# Mutational analysis of an antibody Fv directed at the C-terminal domain of RuvA

A tyrosine, the only aromatic residue in the site, lay in a loop between two helices rich in glutamate, aspartate, alanine and leucine. This surface, on the C-terminal domain of the DNA helicase subunit RuvA, was the target for an antibody Fv.

Target sequence: MGRCNGCGLHSHLVIPQDDNKRYLCPVCYENEIEYNETLEAFQEALALGYSPKEALRDLEDCVESSPKALSEIRSVVKYGV

Starting Fv: VH: DVQLQESGPSLVKPSQTLSLTCSVTGDSITEGDWSWIRKFPGNRLEYMGYVDDDGNTYYNPSLKSRISITRDTSKNQYYLDLNSVTTEDTATYYCANRRRGYWGQGTLVTVSA VL: DIVLTQSPATLSVTPGNSVSLSCRASQSIGASAHWYQQKSHESPRLLIKYAHHLKSGIPSRFRGRGRGTRFRLSINSVETEDFGMYFCQQMGITSSTFGGGTKLEIK

In silico complex, binder last:
Amino acid sequence: MGRCNGCGLHSHLVIPQDDNKRYLCPVCYENEIEYNETLEAFQEALALGYSPKEALRDLEDCVESSPKALSEIRSVVKYGV
Amino acid sequence: DVQLQESGPSLVKPSQTLSLTCSVTGDSITEGDWSWIRKFPGNRLEYMGYVDDDGNTYYNPSLKSRISITRDTSKNQYYLDLNSVTTEDTATYYCANRRRGYWGQGTLVTVSA
Amino acid sequence: DIVLTQSPATLSVTPGNSVSLSCRASQSIGASAHWYQQKSHESPRLLIKYAHHLKSGIPSRFRGRGRGTRFRLSINSVETEDFGMYFCQQMGITSSTFGGGTKLEIK
């Protein structure tokens, strides 16, 4: 049993991250994977010639896209940052 | 809704040029990338090439001496020409939006004397 | 050219059991692997984009995994409507390739 650095709750299973510097419960572990994979997919779409707006629309059409990552991408697309 | 429809002859003689049309409705072919893909007997898929929103073309190297993809933006259509066909070019030909993965219904083209 | 090798070529399964289909790339393709389903007399249907991202409208029993050179498509509790051909696709700027396919059939 350990404390999750993502949500702050205790969990029967924690997964080590960053060379044992932090630990995640299974839920937070999966959320971090989805977040990173969504950002990578956005970058892959840009490399394939999608505009930022097209890439965002394409990822919004996918169920497994991270809501947190999409929110950050929307900000970049809207404000150009 | 985006719809793609292939049209053209179902029978072509060896050494001739196979010519197909893809008619697109519900989207403009001046936006996005538009592909040709074929499926051989035995379920093997081959990506043939595409035309991008600027009209640039990108071809499968195995076909580059024989293939041409063109478009007519006023008709919202794009085309496949495959020169010097042989019986090995017998396949079902599909048009598709490259990035979004929408495909037409496909059209069987048989190359036979 | 990037070669995608799918295995097994045929996978026989009893409905209700789970399966995993493999796609291996000859060189790293990052997350640029996509999965299609094709049933008899139908056009291919896009299931998963960018290795992991389930297309809207596709049942949640389908899941994609992988990065680099090794990719898997999983179907949890196969249903009778799932039988057919499955293809992985690599998509690059100047080229795209498909795997040879896996036939999923009833045992």

Every structure described here, and every gain, loss or lack of effect, was estimated by computation rather than measured. Binder residues carry the prefix H: or L: for the heavy or light chain, and target residues carry none. Numbering runs sequentially along each chain.

In the starting model, light-chain CDR2 ran across the target from E37 to S65, with L:Y50 resting on A41, A45 and L59. Nearby, L:K49, L:K55 and L:R67 formed salt bridges with D58, D61 and E40, respectively, while H:R99 met the target's Y50 and E54. At each step a script mutated the baseline, meaning the best design up to that point.

## 1. L:I93R

L:I93R, in light-chain CDR3, was predicted to be beneficial and became the baseline. Isoleucine had rested against A47 and L48, whereas arginine kept only L48. Elsewhere, H:R100 gained a salt bridge to D61, L:A31 met E40, and L:L54 met E64. The flexible side chain may have let the Fv settle more closely on the target.

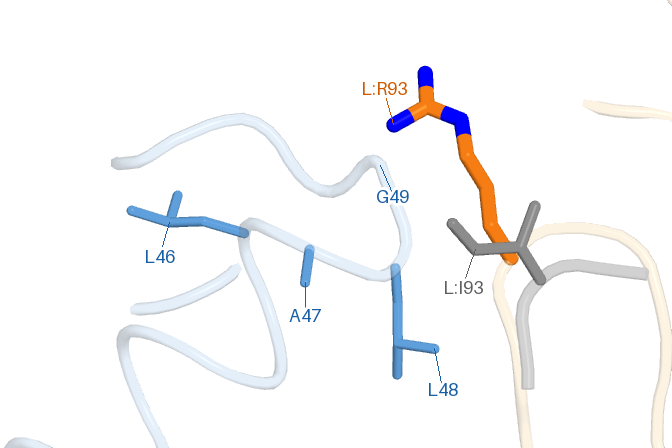
L:I93R beside A47 and L48, with the old side chain in gray, the new one in orange and target residues in blue. Dashes in these pictures mark polar contacts in a single prediction; a bond that most other predictions lack is treated as absent in the text.

## 2. L:H53T/L:R93H

By the model, L:H53T/L:R93H was far less likely to bind, and it was discarded. In CDR2, L:H53 had touched E37, T38, A41 and C62 and hydrogen-bonded to the E37 backbone, while L:R93 had covered L48. The mutant could not be placed reliably, and neither change could be blamed alone.

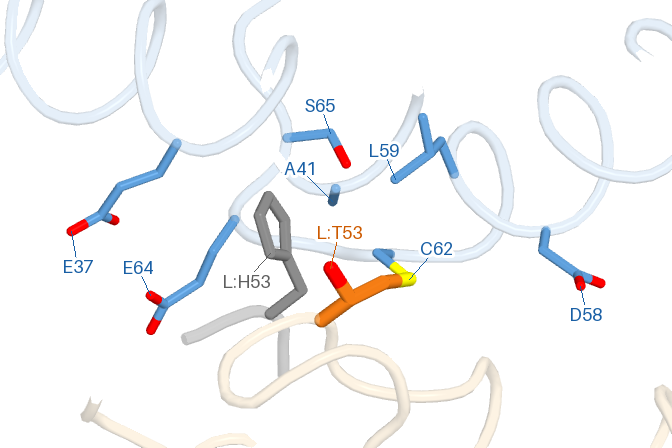
L:H53T with target residues including E37, A41 and C62.

## 3. L:Y50F/L:K55D

The CDR2 pair L:Y50F/L:K55D was predicted to be strongly deleterious and gave no dependable complex. Phenylalanine lacked the hydroxyl with which L:Y50 had bonded to D58, and aspartate put a negative charge where L:K55 had paired with D61. Either change could have caused the loss.

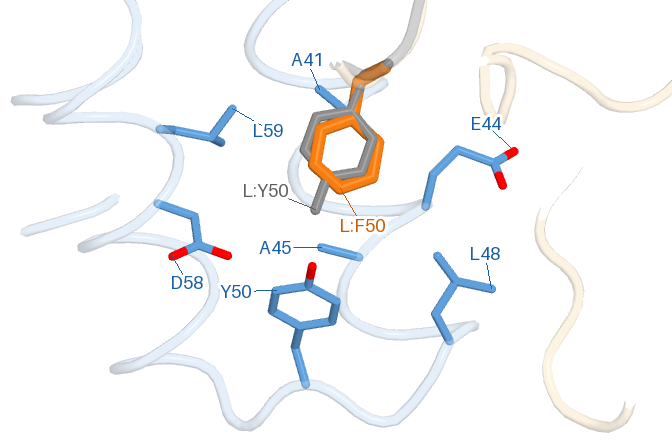
L:Y50F among target residues including A41, A45 and D58.

## 4. L:H52K/L:R93I

With L:H52K/L:R93I, the model made binding less likely. The CDR2 lysine kept histidine's contact with E37 and added a salt bridge, while isoleucine returned to A47 and L48. The contacts with E40 and E64 gained in step 1 disappeared. The reversion alone might explain the decline, leaving the lysine's effect uncertain.

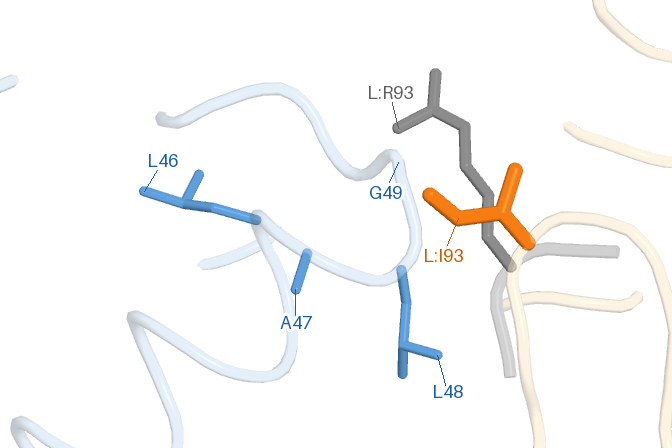
L:R93I beside target A47 and L48.

## 5. L:K55I

A strongly deleterious effect was predicted for L:K55I. Isoleucine could not replace the lysine's salt bridge to D61, and no reliable binding arrangement emerged. Consistent with step 3, this suggested that the position needed a positive charge facing the target's carboxylate.

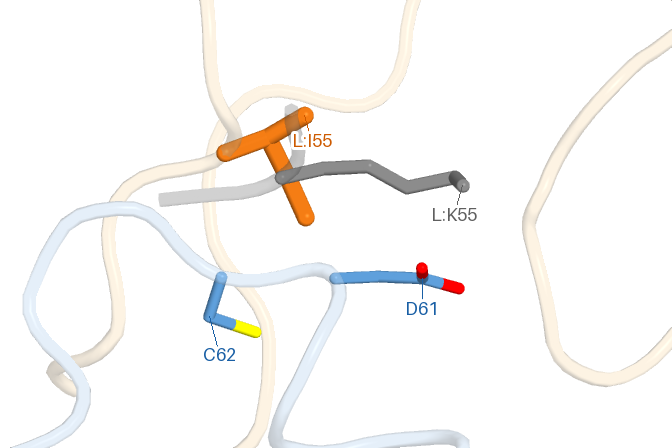
L:K55I beside target D61 and C62.

## 6. L:H52S

L:H52S was predicted to be deleterious. Serine exchanged histidine's packing against E37 for a hydrogen bond, and L:L54 lost contact with E64. A small hydroxyl group apparently did not compensate for the broader surface of the ring.

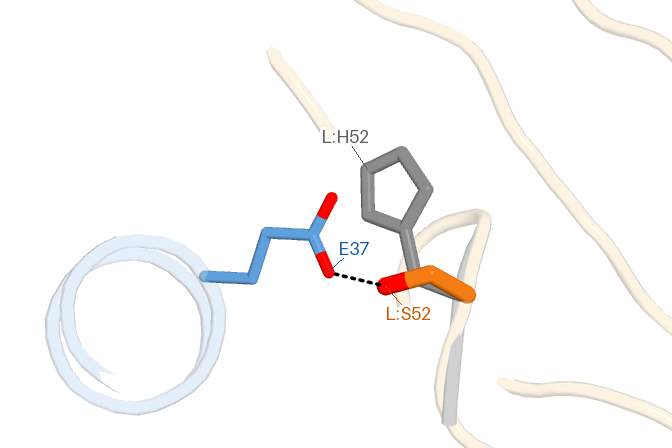
L:H52S next to target E37.

## 7. L:H53N

The L:H53N variant was less likely to bind, by the model. Histidine had lain against E37, T38, A41 and C62, but the mutant's placement was too uncertain for comparison. The smaller, polar amide may have been a poor match for the nonpolar surfaces of A41 and C62.

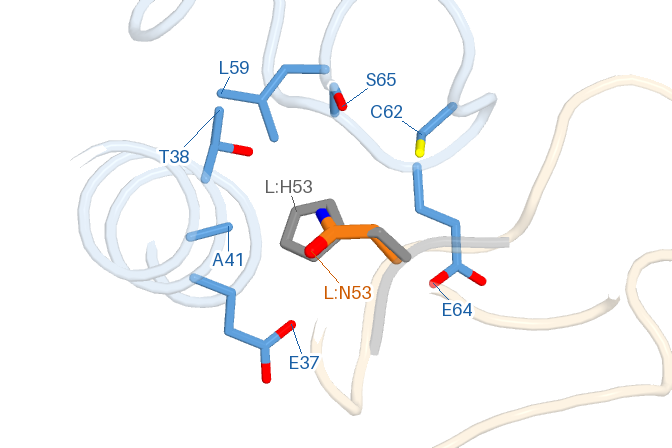
L:H53N with target residues including T38, A41 and C62.

## 8. L:S32I/L:H52R

Together, L:S32I/L:H52R were predicted to be deleterious. In CDR1, isoleucine pressed against E44 and L48, which serine had only grazed, and the arginine added a salt bridge to E37. However, L:A31 lost E40, L:Y50 lost E44, and L:L54 lost E64. One or both larger side chains may have gained contacts at their neighbours' expense.

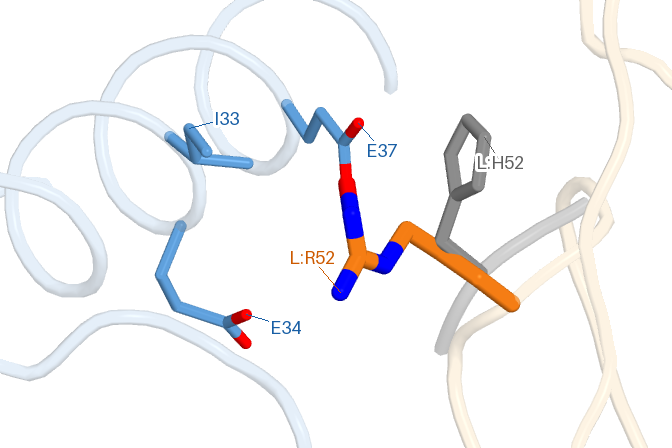
L:H52R near target I33, E34 and E37.

## 9. L:R93L

L:R93L was predicted to be neutral, and arginine was retained. Leucine preserved the contact with L48, although L:L54 no longer reached E64. A positive charge therefore seemed unnecessary here, and the gain in step 1 may have owed more to removing the β-branched isoleucine.

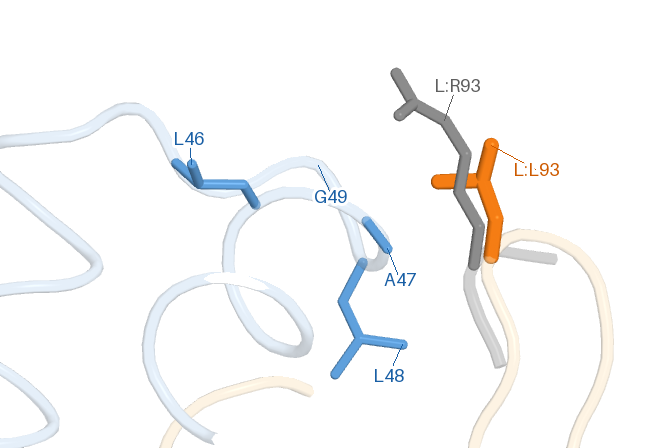
L:R93L beside target A47 and L48.

## 10. L:H53L/L:G92T

The model rated L:H53L/L:G92T more likely to bind, and both mutations entered the baseline. Leucine gave up histidine's contacts with E37 and T38 but stayed against A41 and C62, a plausible setting for a hydrophobic side chain. In CDR3, threonine only brushed L48, as glycine had, while L:A31 gained packing with E44. The contributions of the two mutations were not separated.

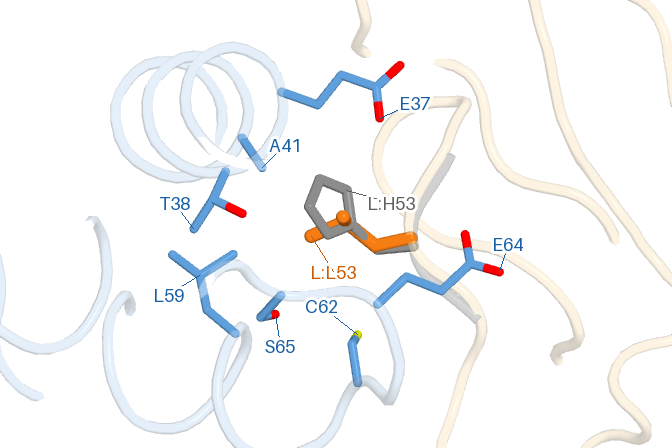
L:H53L with target residues including A41, L59 and C62.

## 11. H:R100Y/L:L53T

H:R100Y/L:L53T was predicted to be strongly deleterious. In heavy-chain CDR3, tyrosine replaced a like-charge approach to R57 with a hydrogen bond but forfeited the salt bridge to D61, and H:R99 now lay close to R57 instead. Threonine kept C62 and lost A41. Both variants containing L:T53 fared badly, although each carried another mutation.

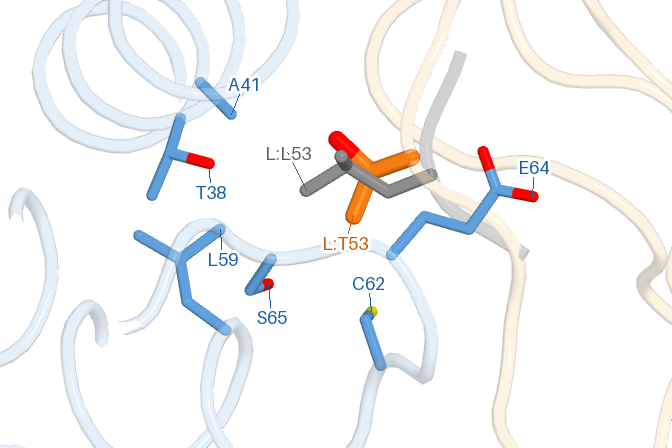
L:L53T with target residues including A41, L59 and C62.

## 12. L:S32A

L:S32A left the Fv far less likely to bind, by the model. Serine had lightly touched E44 and L48, and alanine grazed only E44. Elsewhere, L:L54 gained packing with V63, but L:A31 lost its packing with E44 and L:K55 its salt bridge to D61. The local contacts did not explain so large an effect, and the hydroxyl may have helped to position the surrounding loops.

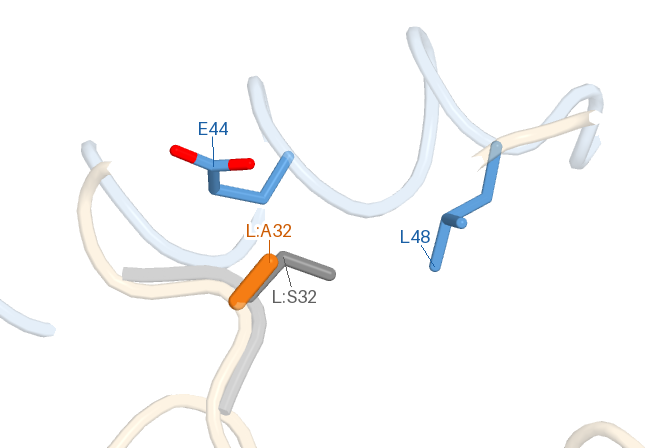
L:S32A near target E44 and L48.

## 13. L:H52S

Repeated on the updated baseline, L:H52S was again predicted to be deleterious. This time serine both hydrogen-bonded to E37 and remained packed against it. Simple loss of that contact could not therefore explain the preference for histidine, whose size or shape may have mattered.

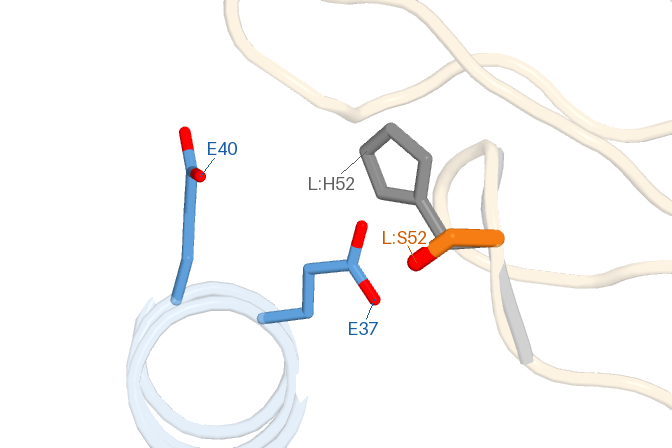
L:H52S near target E37 and E40.

## 14. L:A31P/L:M91E

The prediction for L:A31P/L:M91E was deleterious. Proline, which has no backbone NH, stayed against E44 but lost alanine's backbone hydrogen bond to it and the contact with E40. In CDR3, glutamate only skimmed L48 and the target's Y50, whereas methionine had lain against L48. H:R98 and H:R99 gained hydrogen bonds to that tyrosine, but E54 lost its salt bridge with H:R99 and lay near the like-charged H:D33. Either mutation could have disturbed the fit.

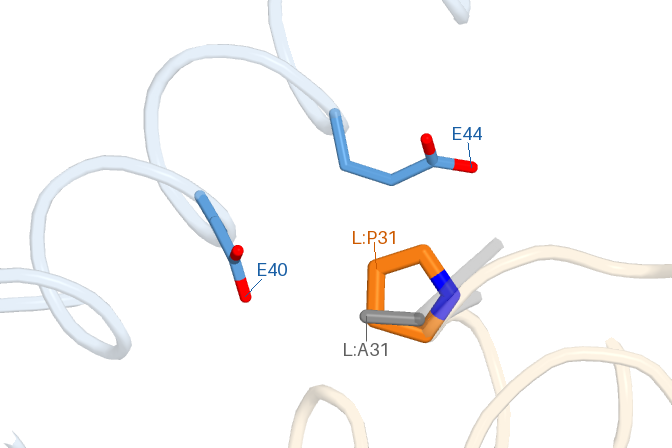
L:A31P beside target E40 and E44.

## 15. H:G101H

H:G101H, in heavy-chain CDR3, was predicted to be beneficial and was carried forward. Neither residue contacted the target consistently. H:R99 gained a backbone hydrogen bond to the target's Y50, and L:K49 gained a hydrogen bond to the D58 backbone and a salt bridge to D61. Meanwhile, H:R100 lost D61, L:Y50 lost L59, and L:L54 lost E64. The benefit was presumably indirect, perhaps because replacing glycine restricted the loop.

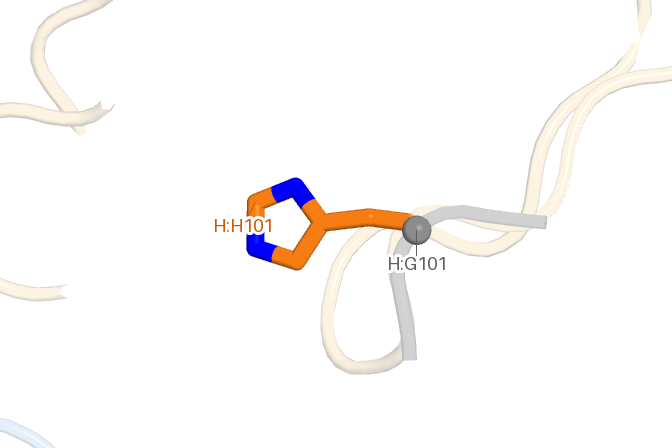
H:G101H, with no target residue near enough to be drawn.

## 16. L:T92W

By the model, L:T92W was about as likely to bind as the baseline, so threonine stayed. A glancing contact with L48 became an equally light one with E44. H:R99 gained contacts with L48 and G49 but lost its salt bridge to E54, while L:R93 formed one with E44. These exchanges may have cancelled out.

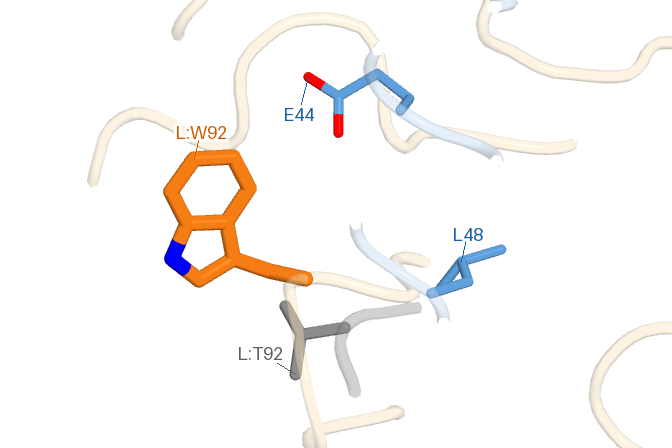
L:T92W near target E44 and L48.

## 17. L:Y50K

L:Y50K was predicted to be strongly deleterious, with no trustworthy model of the complex. Tyrosine had covered A41, E44, A45 and D58 and hydrogen-bonded to D58. Despite the nearby acids, a flexible cation apparently could not replace a ring lying across the alanines.

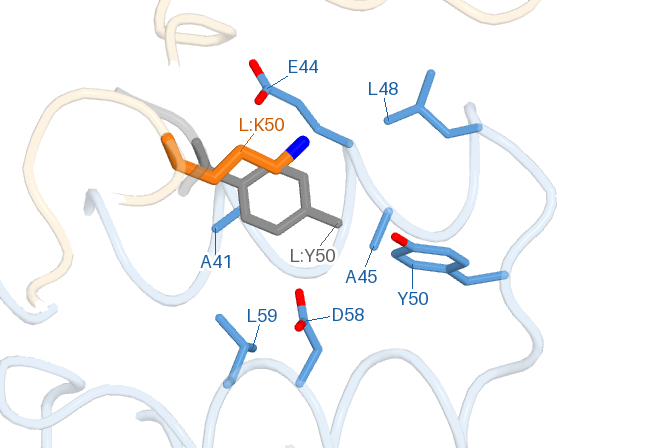
L:Y50K among target residues including A41, E44, A45 and D58.

## 18. H:R98N

The heavy-chain CDR3 mutation H:R98N made binding far less likely, by the model. Arginine had scarcely reached L48, and asparagine scarcely reached the target's Y50. Yet packing was lost between L:Y50 and D58, L:L53 and L59, and L:L54 and V63. The arginine may have supported the arrangement that held light-chain CDR2 against the target.

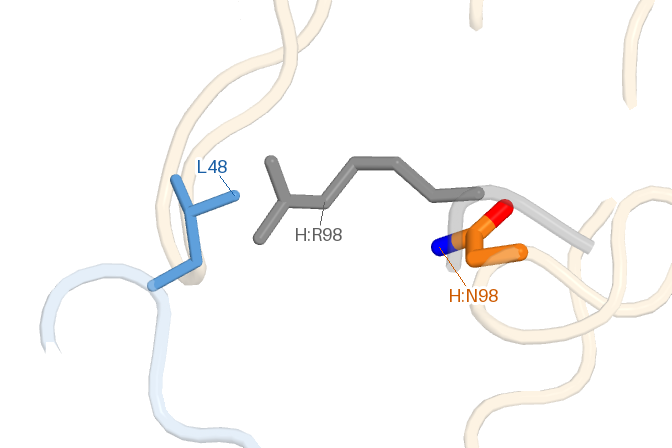
H:R98N near target L48.

## The resulting design and the preferences of the site

The best design was the baseline from step 15, carrying H:G101H/L:H53L/L:G92T/L:I93R. By the model, it was far more likely to bind than the starting Fv, and its interface was predicted with confidence.

Final Fv: VH: DVQLQESGPSLVKPSQTLSLTCSVTGDSITEGDWSWIRKFPGNRLEYMGYVDDDGNTYYNPSLKSRISITRDTSKNQYYLDLNSVTTEDTATYYCANRRRHYWGQGTLVTVSA VL: DIVLTQSPATLSVTPGNSVSLSCRASQSIGASAHWYQQKSHESPRLLIKYAHLLKSGIPSRFRGRGRGTRFRLSINSVETEDFGMYFCQQMTRTSSTFGGGTKLEIK

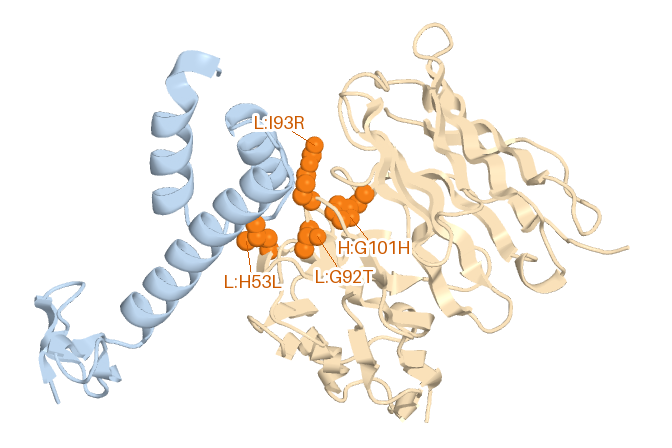
The whole final complex, with the target in pale blue, the binder in pale orange and side chains that differ from the start as orange spheres.

The predictions favored an interface centred on light-chain CDR2, with nonpolar packing bordered by positive charges. Tyrosine at L:50 covered A41 and A45 while bonding to D58. Leucine at L:53, introduced together with L:T92, met A41, L59 and C62, and histidine was preferred to serine at L:52. Around them, L:K55 paired with D61, L:K49 with D58 and D61, and the framework residues L:R63 and L:R67 with E30 and E40. The backbones of L:L54 and L:S56 bonded to V63 and D61, and H:R99 engaged the target's Y50 and E54. Of these surrounding residues, only L:K55 was tested by mutation.

At the margins, the predictions favored serine at L:32, arginine at H:98 and histidine at H:101, despite little direct contact. Arginine or leucine served at L:93, and threonine or tryptophan at L:92. The changes to avoid were loss of the ring at L:50, loss of the positive charge at L:55, small polar residues at L:52 or L:53, and isoleucine at L:93. Although the site was acidic, adding a positive charge or a salt bridge did not reliably improve predicted binding.